# Nanobody mutations at a helical site on an FCD domain-containing protein

The target was an FCD domain-containing protein from Stappiaceae, and the sequence used may represent a single domain of it. The site comprised helical surfaces rich in arginine and leucine, together with a tryptophan-bearing loop. All structures and binding outcomes described here were predicted computationally, and none came from an assay.

Target sequence: MAGHVLAGLSDEERHALYLRLIQRLLPGLHGELEHRPLNGELLIRHQVLLQRAHDAERRRGIAGHWTFDANRLIGLAQAVEIAGKLASRL

Starting nanobody sequence: QVQLVESGGGVVQAGGSLRLSCAASGSDLDIEIMAWYRQAPGNVRRLVAAIKVDTGRINYEDSVRGRFTISRDNAENTVSLQMNSLKPEDTAIYYCNVEGIDLDNELYVDSWGQGTQVTVSS

Predicted complex (target, then binder):
Amino acid sequence: MAGHVLAGLSDEERHALYLRLIQRLLPGLHGELEHRPLNGELLIRHQVLLQRAHDAERRRGIAGHWTFDANRLIGLAQAVEIAGKLASRL
Amino acid sequence: QVQLVESGGGVVQAGGSLRLSCAASGSDLDIEIMAWYRQAPGNVRRLVAAIKVDTGRINYEDSVRGRFTISRDNAENTVSLQMNSLKPEDTAIYYCNVEGIDLDNELYVDSWGQGTQVTVSS
């Protein structure tokens, strides 16, 4: 489960992992950081959008759609969880 | 609002070629899927070709494989369909479809263009 993979990471390690994940998963979302530092308000926005992308990929998996990517689904779940953890520590 | 604008349709003789283009505008997008569908008279809309953007994976309907090529522009918001060796059975309205995240409106989108007519005469 995504939460178990994140156990034992420092806040700095979580932050670095988060940036790598969103750069791959939602690059436009990552690009917003060129103009805005990551903060609690922005993390809540990110979490909402990552959850929407996660739900769309999950629906593809349930439907057996050829575009389904299990690795993308896992990455999105991890990113949602990290965004929540980072937001809670602000 | 996301807006999709198709172009490149028209009338062509069998064996000819056309290139369809579709530009997405109106919002900043994180696009996940770009696709072309077509609808022949009296039939349902069916997938022709699609790209899963993050992996680059491409799927084609069997009847167009080897004749049609889907591609995505480096601008990232334009998808094209190169249609070669056209046959009368390719006659249809062709629709552009985009799925992804609308960053401006904070929504998941599944958007369609207005359609462009392709007519292949024998």
């Amino acid at each position: 489960m995504a939460g178990h993979v994140l156990a034992g990471l420092s806040d700095e390690e979580r932050h670095a992992l988060y940036l790598r994940l969103i750069q791959r998963l939602l690059p436009g979302l990552h690009g917003e950081l060129e103009h805005r530092p990551l903060n609690g308000e922005l993390l809540i926005r990110h979490q909402v959008l990552l959850q929407r992308a996660h739900d769309a990929e999950r629906r593809r998996g349930i439907a057996g759609h050829w575009t389904f990517d299990a690795n993308r689904l896992i990455g999105l779940a991890q990113a949602v969880e990290i965004a929540g953890k980072l937001a809670s520590r602000l | 609002q996301v807006q999709l604008v198709e172009s490149g349709g028209g009338v062509v003789q069998a064996g000819g070629s056309l290139r369809l283009s579709c530009a997405a505008s109106g919002s900043d997008l994180d696009i996940e899927i770009m696709a072309w569908y077509r609808q022949a008279p009296g039939n349902v809309r069916r997938l022709v070709a699609a790209i899963k953007v993050d992996t680059g994976r491409i799927n084609y309907e069997d009847s167009v494989r080897g004749r049609f090529t889907i591609s995505r522009d480096n601008a990232e918001n334009t998808v094209s369909l190169q249609m070669n060796s056209l046959k009368p059975e390719d006659t249809a309205i062709y629709y552009c479809n985009v799925e992804g995240i609308d960053l401006d409106n904070e929504l998941y989108v599944d958007s369609w263009g207005q359609g462009t007519q392709v007519t292949v005469s024998s």

Residues were numbered sequentially along each chain, without an antibody numbering scheme. Each design was made from, and compared with, the best nanobody so far, called the working design. Mutations were carried forward only where stated.

## CDR1 and CDR3 against the helices

The first design changed binder Asp30 to Ser. In CDR1, the aspartate had rested against target Leu26, Pro27 and Gly28 and hydrogen-bonded to the backbone of Gly28 and Leu29. The design greatly underperformed the starting nanobody in silico, and no reliable pose emerged. Aspartate probably capped the start of a target helix, where exposed backbone amides favor a negative charge that serine lacks.

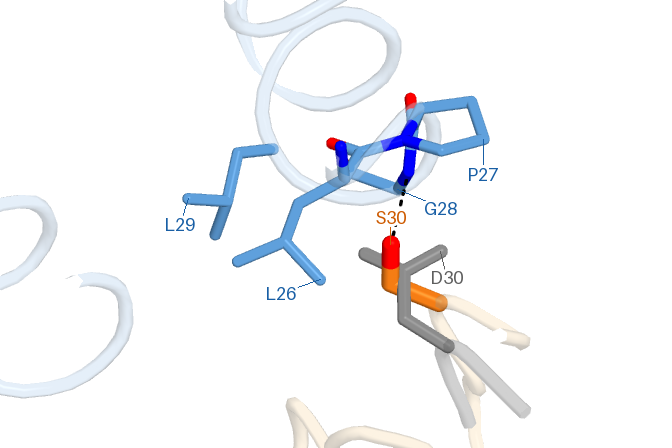
Binder Asp30 to Ser, with the old side chain in gray, the new one in orange, and target Leu26, Pro27, Gly28 and Leu29 in blue. Each close-up shows one of several predicted models, with close polar atoms joined by dashes; the discussion ignores those that don't recur across predictions.

Binder Glu32 to Met replaced a CDR1 residue that formed salt bridges with target Arg60 and Arg72. This was expected to reduce affinity sharply. Methionine lay against target Leu26, Ala53 and Arg72, while binder Ile33 and Ala50 lost their packing. Nonpolar contact apparently could not substitute for charge pairing.

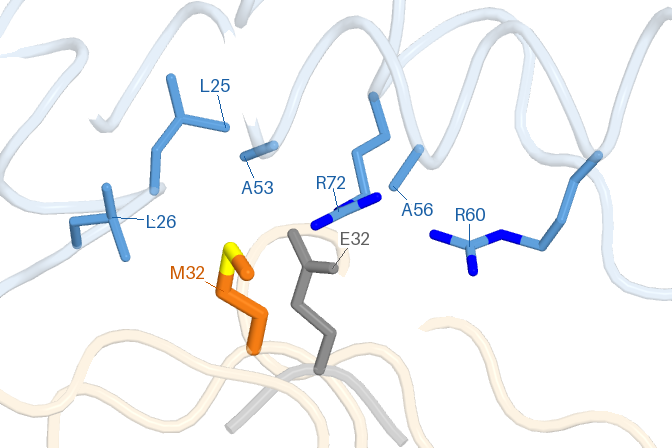
Binder Glu32 to Met, with target Leu26, Ala53, Arg60 and Arg72.

One design combined binder Asp30 to Leu at the helix start, Ala50 to Gly against target Trp66, and Ile101 to Phe, where CDR3 met target Leu49, Arg52 and Ala53. It underperformed heavily in silico. Phenylalanine added contact with target Leu26, but leucine lost the backbone hydrogen bonds and glycine scarcely reached Trp66. Binder Lys52 also lost its salt bridge to target Glu57, leaving several plausible causes.

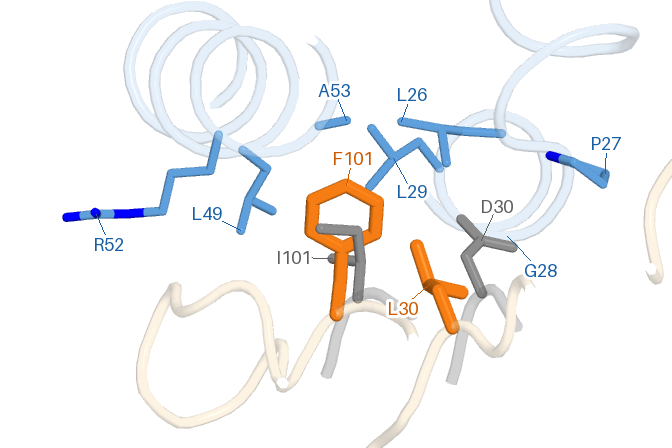
Binder Ile101 to Phe and Asp30 to Leu, with target Leu26, Gly28, Leu49, Arg52 and Ala53.

Binder Ile58 to Val, Ile101 to Glu and Glu106 to Tyr came next. Ile58 had grazed target Trp66, Ile101 had packed around Leu49, and Glu106 had paired with Arg45. A large reduction in affinity was predicted, and the nanobody could not be placed with confidence. Putting charge on a nonpolar patch and removing a salt bridge may both have contributed.

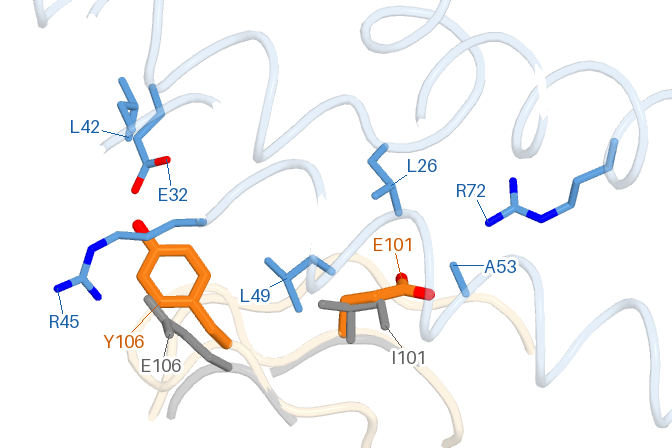
Binder Glu106 to Tyr and Ile101 to Glu, with target Arg45, Leu49 and Ala53.

Within CDR3, binder Ile101 to Leu accompanied Leu103 to Ile and Tyr108 to Ile. Ile101 had touched target Leu49, Arg52 and Ala53, Leu103 had covered Gly28 and Leu29, and Tyr108 had met Ala56 and hydrogen-bonded to Arg60. The combination underperformed in silico. Position 103 kept its contacts, Leu101 lay against target Leu26 and Leu49, and Ile108 lacked the bond to Arg60, one possible source of the loss.

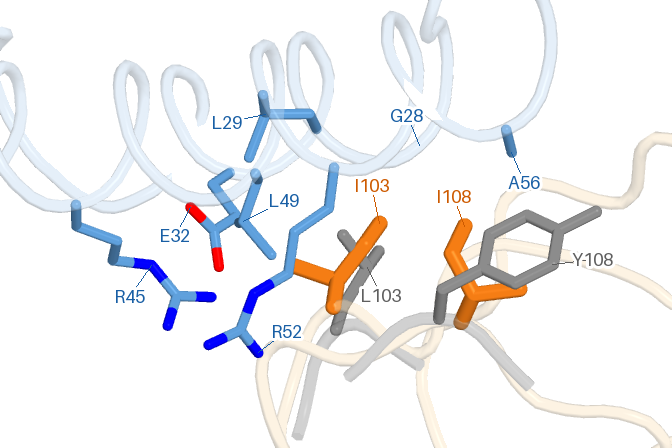
Binder Leu103 to Ile and Tyr108 to Ile, with target Gly28, Leu29, Arg52 and Ala56.

Binder Ile101 to Tyr altered only the residue facing target Leu49, Arg52 and Ala53. Expected affinity fell steeply, with no dependable model of the complex. The large ring and its polar hydroxyl may have fitted poorly where a compact aliphatic group had been.

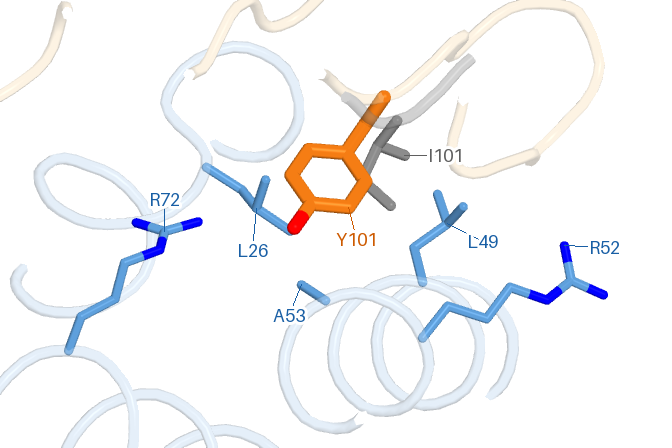
Binder Ile101 to Tyr, with target Leu49, Arg52 and Ala53.

## CDR2 and the surrounding contacts

Binder Asp30 to Gly and Glu32 to His, at the helix start and the arginine pair, were joined by Lys52 to Pro. The CDR2 lysine had paired with target Glu57 and hydrogen-bonded to the Thr67 backbone. In silico, the design underperformed by a wide margin and yielded no trustworthy pose. Lost charges or altered loop shapes could each have been responsible.

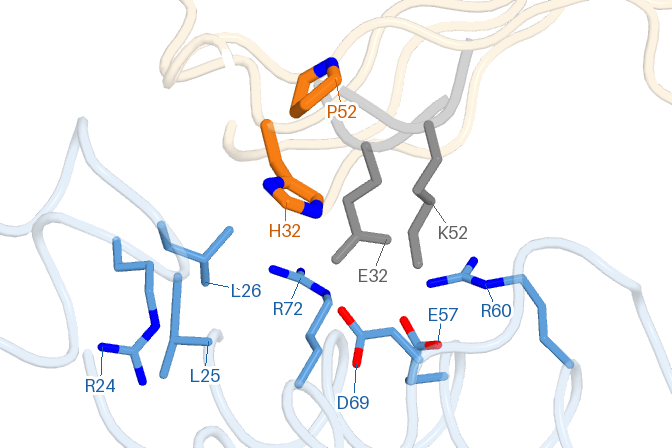
Binder Glu32 to His and Lys52 to Pro, with target Glu57, Arg60, Asp69 and Arg72.

Binder Ala50 to Glu changed a small CDR2 residue lying against target Trp66. The mutation was predicted to reduce affinity greatly, and the bound arrangement became uncertain. A longer, charged side chain was probably hard to accommodate beside the indole ring.

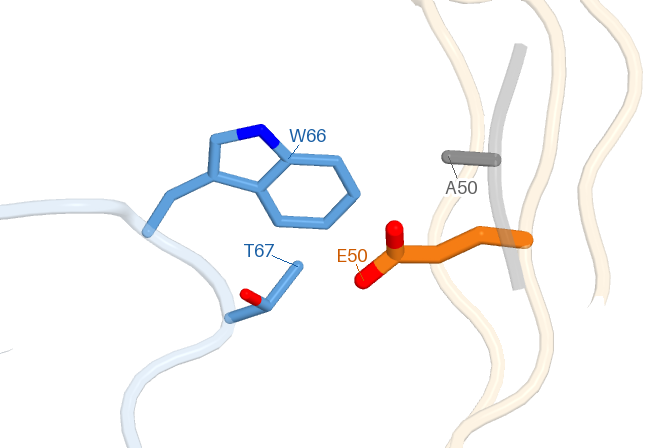
Binder Ala50 to Glu, with target Trp66 and Thr67.

Another design carried binder Asp30 to Leu, Leu103 to Pro and Tyr108 to Asp. Asp30 and Leu103 had both engaged target Gly28 and Leu29, while Tyr108 had contacted Ala56 and Arg60. It underperformed severely in silico, without a credible pose. Removal of the presumed helix cap was one likely factor, and proline may also have disturbed the backbone hydrogen bond from position 103 to target Arg45.

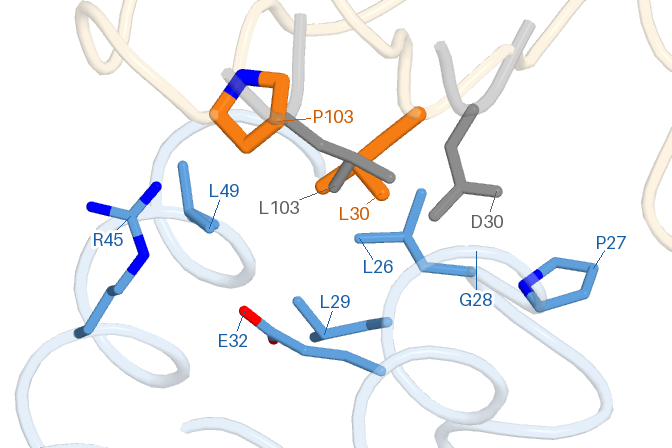
Binder Asp30 to Leu and Leu103 to Pro, with target Pro27, Gly28, Leu29 and Arg45.

Binder Asp54 to Glu lengthened a CDR2 acid that formed a salt bridge with target Arg72, close to the like-charged Asp69. This design outperformed the starting nanobody in silico and became the working design. Glutamate kept those neighbors and gained packing and a salt bridge with target Arg24. The extra methylene probably brought both arginines within reach.

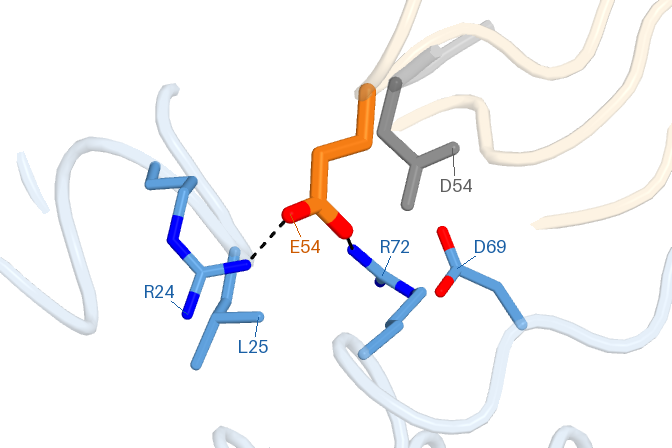
Binder Asp54 to Glu, with target Arg24, Asp69 and Arg72.

## The helix start and the CDR3 flank

With Glu54 in place, binder Asp30 to Asn modified the residue bonded to the backbone of target Gly28 and Leu29. The change was expected to reduce affinity. Asparagine kept the bond to Gly28 but not to Leu29, and binder Leu103 also lost contact with Leu29. Because the amide resembles aspartate in size, this suggested that the carboxylate itself mattered.

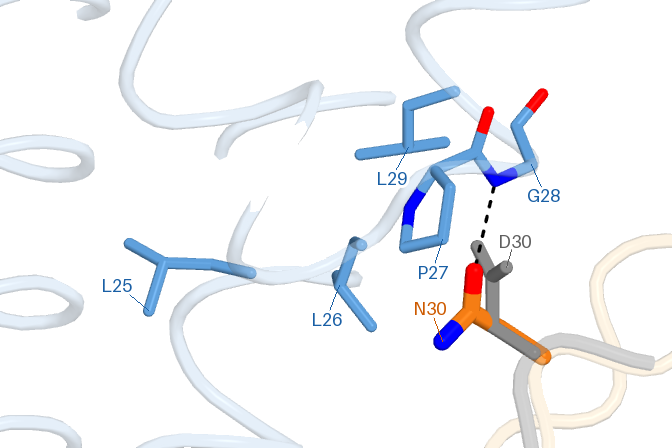
Binder Asp30 to Asn, with target Leu26, Pro27, Gly28 and Leu29.

Binder Leu107 to Pro affected a CDR3 residue that only brushed target Arg52. It markedly underperformed the working design in silico. Proline made the same marginal contact, so the contacts did not explain the result. Its ring may have constrained the CDR3 backbone unfavorably.

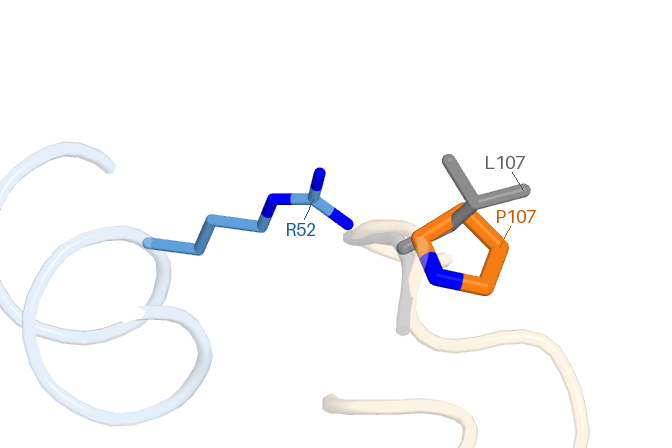
Binder Leu107 to Pro, with target Arg52.

Binder Asp30 to Val, at the helix start, was combined with Arg57 to Met and Glu106 to Tyr. Arg57 had lightly touched the target's Trp66 loop, and Glu106 had paired with Arg45. Predicted affinity was greatly reduced. In a shifted pose, Tyr106 lay against target residues including Leu29, Leu42 and His46, Val30 lacked the backbone bonds, and binder Glu32 lost its salt bridges. The added packing seemingly did not offset the polar losses.

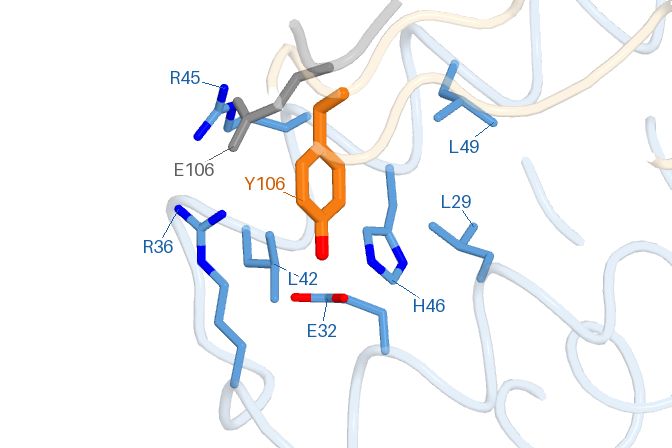
Binder Glu106 to Tyr, with the old binder laid onto the new pose beside target Leu29, Leu42, Arg45 and His46.

The next mutations were binder Ile33 to Pro, Glu54 to Tyr and Leu103 to Ile. Ile33 had rested on target Arg60 and Thr67, Glu54 had bridged Arg24 and Arg72, and Leu103 had covered Gly28 and Leu29. The design strongly underperformed in silico and gave no convincing complex. Proline in CDR1 and loss of the CDR2 acid were plausible causes, though neither was isolated.

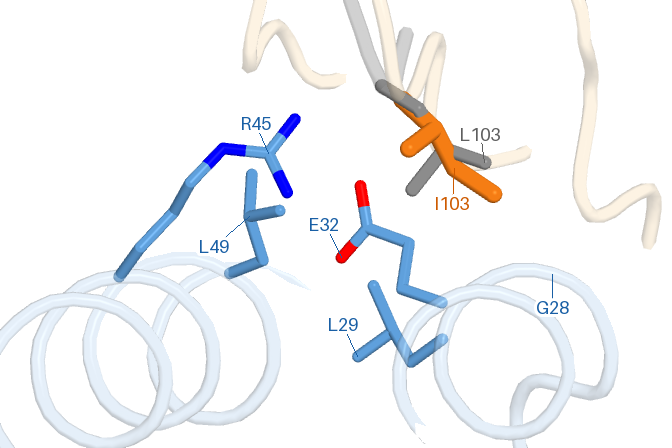
Binder Leu103 to Ile, with target Gly28, Leu29, Arg45 and Leu49.

Binder Asp30 to Glu, Ile33 to Met and Leu107 to Ile made conservative exchanges at the helix start, against target Arg60 and Thr67, and near Arg52, respectively. Together they were expected to reduce affinity substantially. Glu30 lacked the bond to target Leu29, and Met33 no longer packed against Arg60. The longer acid may have spoiled the capping geometry, although its share of the loss was unknown.

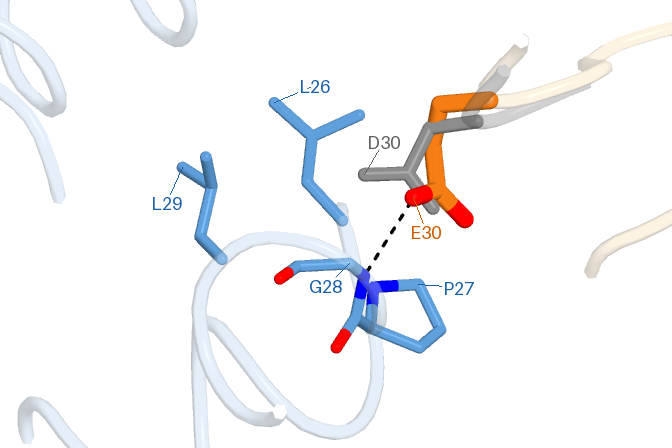
Binder Asp30 to Glu, with target Leu26, Pro27, Gly28 and Leu29.

## The helix bearing target Arg52 and Arg60

Binder Glu32 to Asp, Leu107 to Met and Tyr108 to Asn were introduced together. Glu32 had paired with target Arg60 and Arg72, Leu107 had skimmed Arg52, and Tyr108 had contacted Ala56 and Arg60. The combination was expected to enhance affinity, and all three mutations joined Glu54 in the working design. Asp32 preserved the salt bridges despite lying near target Glu57, Met107 stayed peripheral, and Asn108 hydrogen-bonded to the Arg52 backbone. That new bond may have helped, but no single mutation could be credited.

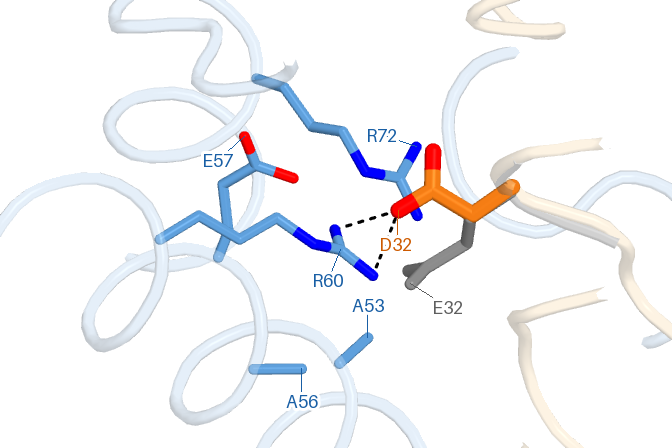
Binder Glu32 to Asp, with target Glu57, Arg60 and Arg72.

Binder Ile101 to Leu was then examined alone, at a position that now touched target Arg52 and Ala53. Predicted affinity was essentially unchanged, and isoleucine was retained. Leucine instead contacted target Leu26 and Leu49, apparently exchanging one set of packing interactions for a comparable one.

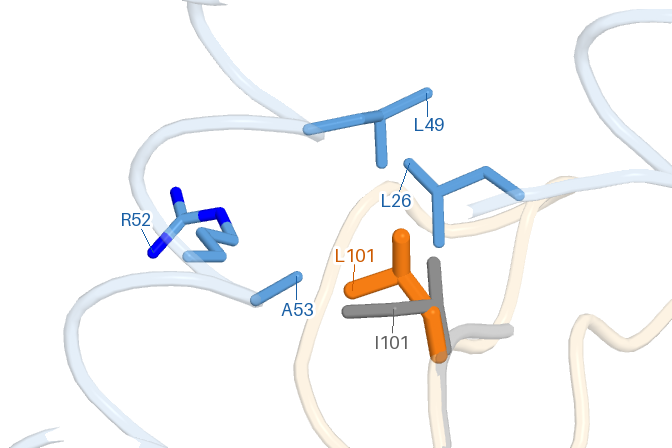
Binder Ile101 to Leu, with target Leu26, Leu49, Arg52 and Ala53.

## The tryptophan loop and the helix start

Binder Asn59 to Ile replaced a CDR2 residue resting against target Trp66. It performed about as well as the working design in silico and was not adopted. Isoleucine also reached target Thr67, while binder Arg57 lost its hydrogen bond to the Trp66 backbone, so gains and losses may have balanced.

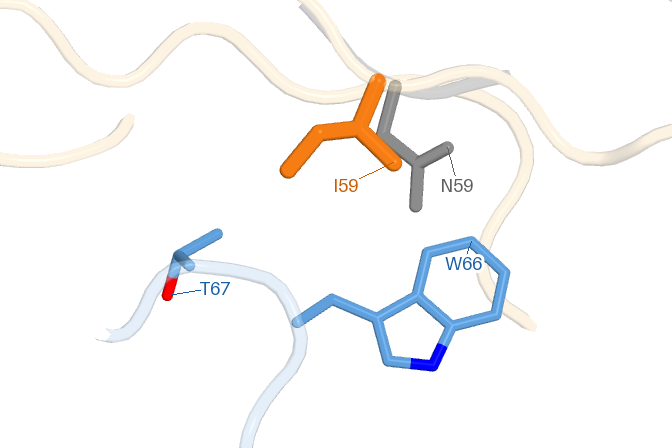
Binder Asn59 to Ile, with target Trp66 and Thr67.

Binder Asp30 to Ser was paired with Ile58 to Ser and Leu103 to Phe. Asp30 and Leu103 had converged on target Gly28 and Leu29, whereas Ile58 had no consistent contact. The design underperformed greatly in silico, leaving the pose unresolved. Ser30 had been damaging alone and might have accounted for this without the other mutations.

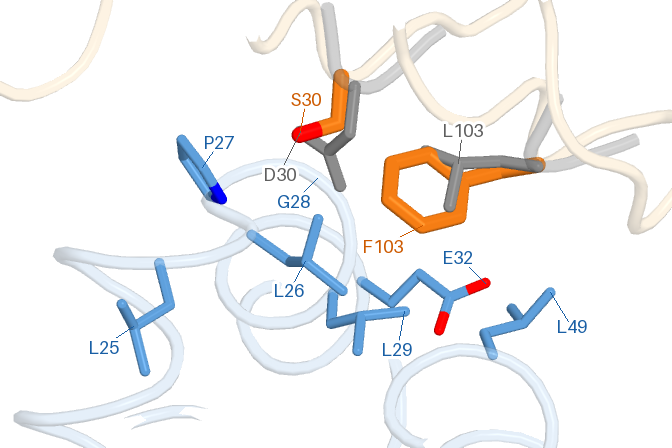
Binder Leu103 to Phe and Asp30 to Ser, with target Leu26, Gly28, Leu29 and Leu49.

## The complete interface

The best design overall carried Glu32 to Asp, Asp54 to Glu, Leu107 to Met and Tyr108 to Asn. It far outperformed the starting nanobody in silico, and its interface was predicted with confidence.

Final nanobody sequence: QVQLVESGGGVVQAGGSLRLSCAASGSDLDIDIMAWYRQAPGNVRRLVAAIKVETGRINYEDSVRGRFTISRDNAENTVSLQMNSLKPEDTAIYYCNVEGIDLDNEMNVDSWGQGTQVTVSS

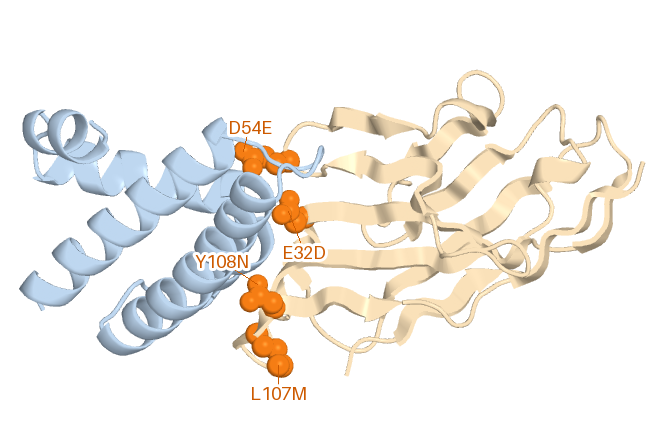
The whole final complex, with the target in pale blue, the binder in pale orange, and side chains that differ from the start as orange spheres.

The predictions favored a binder with well-placed acids. The clearest preference was for aspartate at position 30, against the backbone of target Gly28 and Leu29, since every design that replaced it underperformed. They also favored an acid at binder position 32 for target Arg60 and Arg72, and glutamate at 54 to span Arg24 and Arg72. Binder Lys52, Glu99 and Glu106 supplied further salt bridges, to target Glu57, Arg60 and Arg45 respectively, although none was varied alone.

Around these charges, the models favored a small binder residue at position 50 against target Trp66, and isoleucine or leucine at 101. Nonpolar Ile33 and Leu103 added packing, position 59 accepted asparagine or isoleucine, and Asn108 was supported only as part of a combination. The changes to avoid, according to the predictions, were removing the charge at binder positions 30 or 32 and placing glutamate at 50, tyrosine at 101 or proline at 107.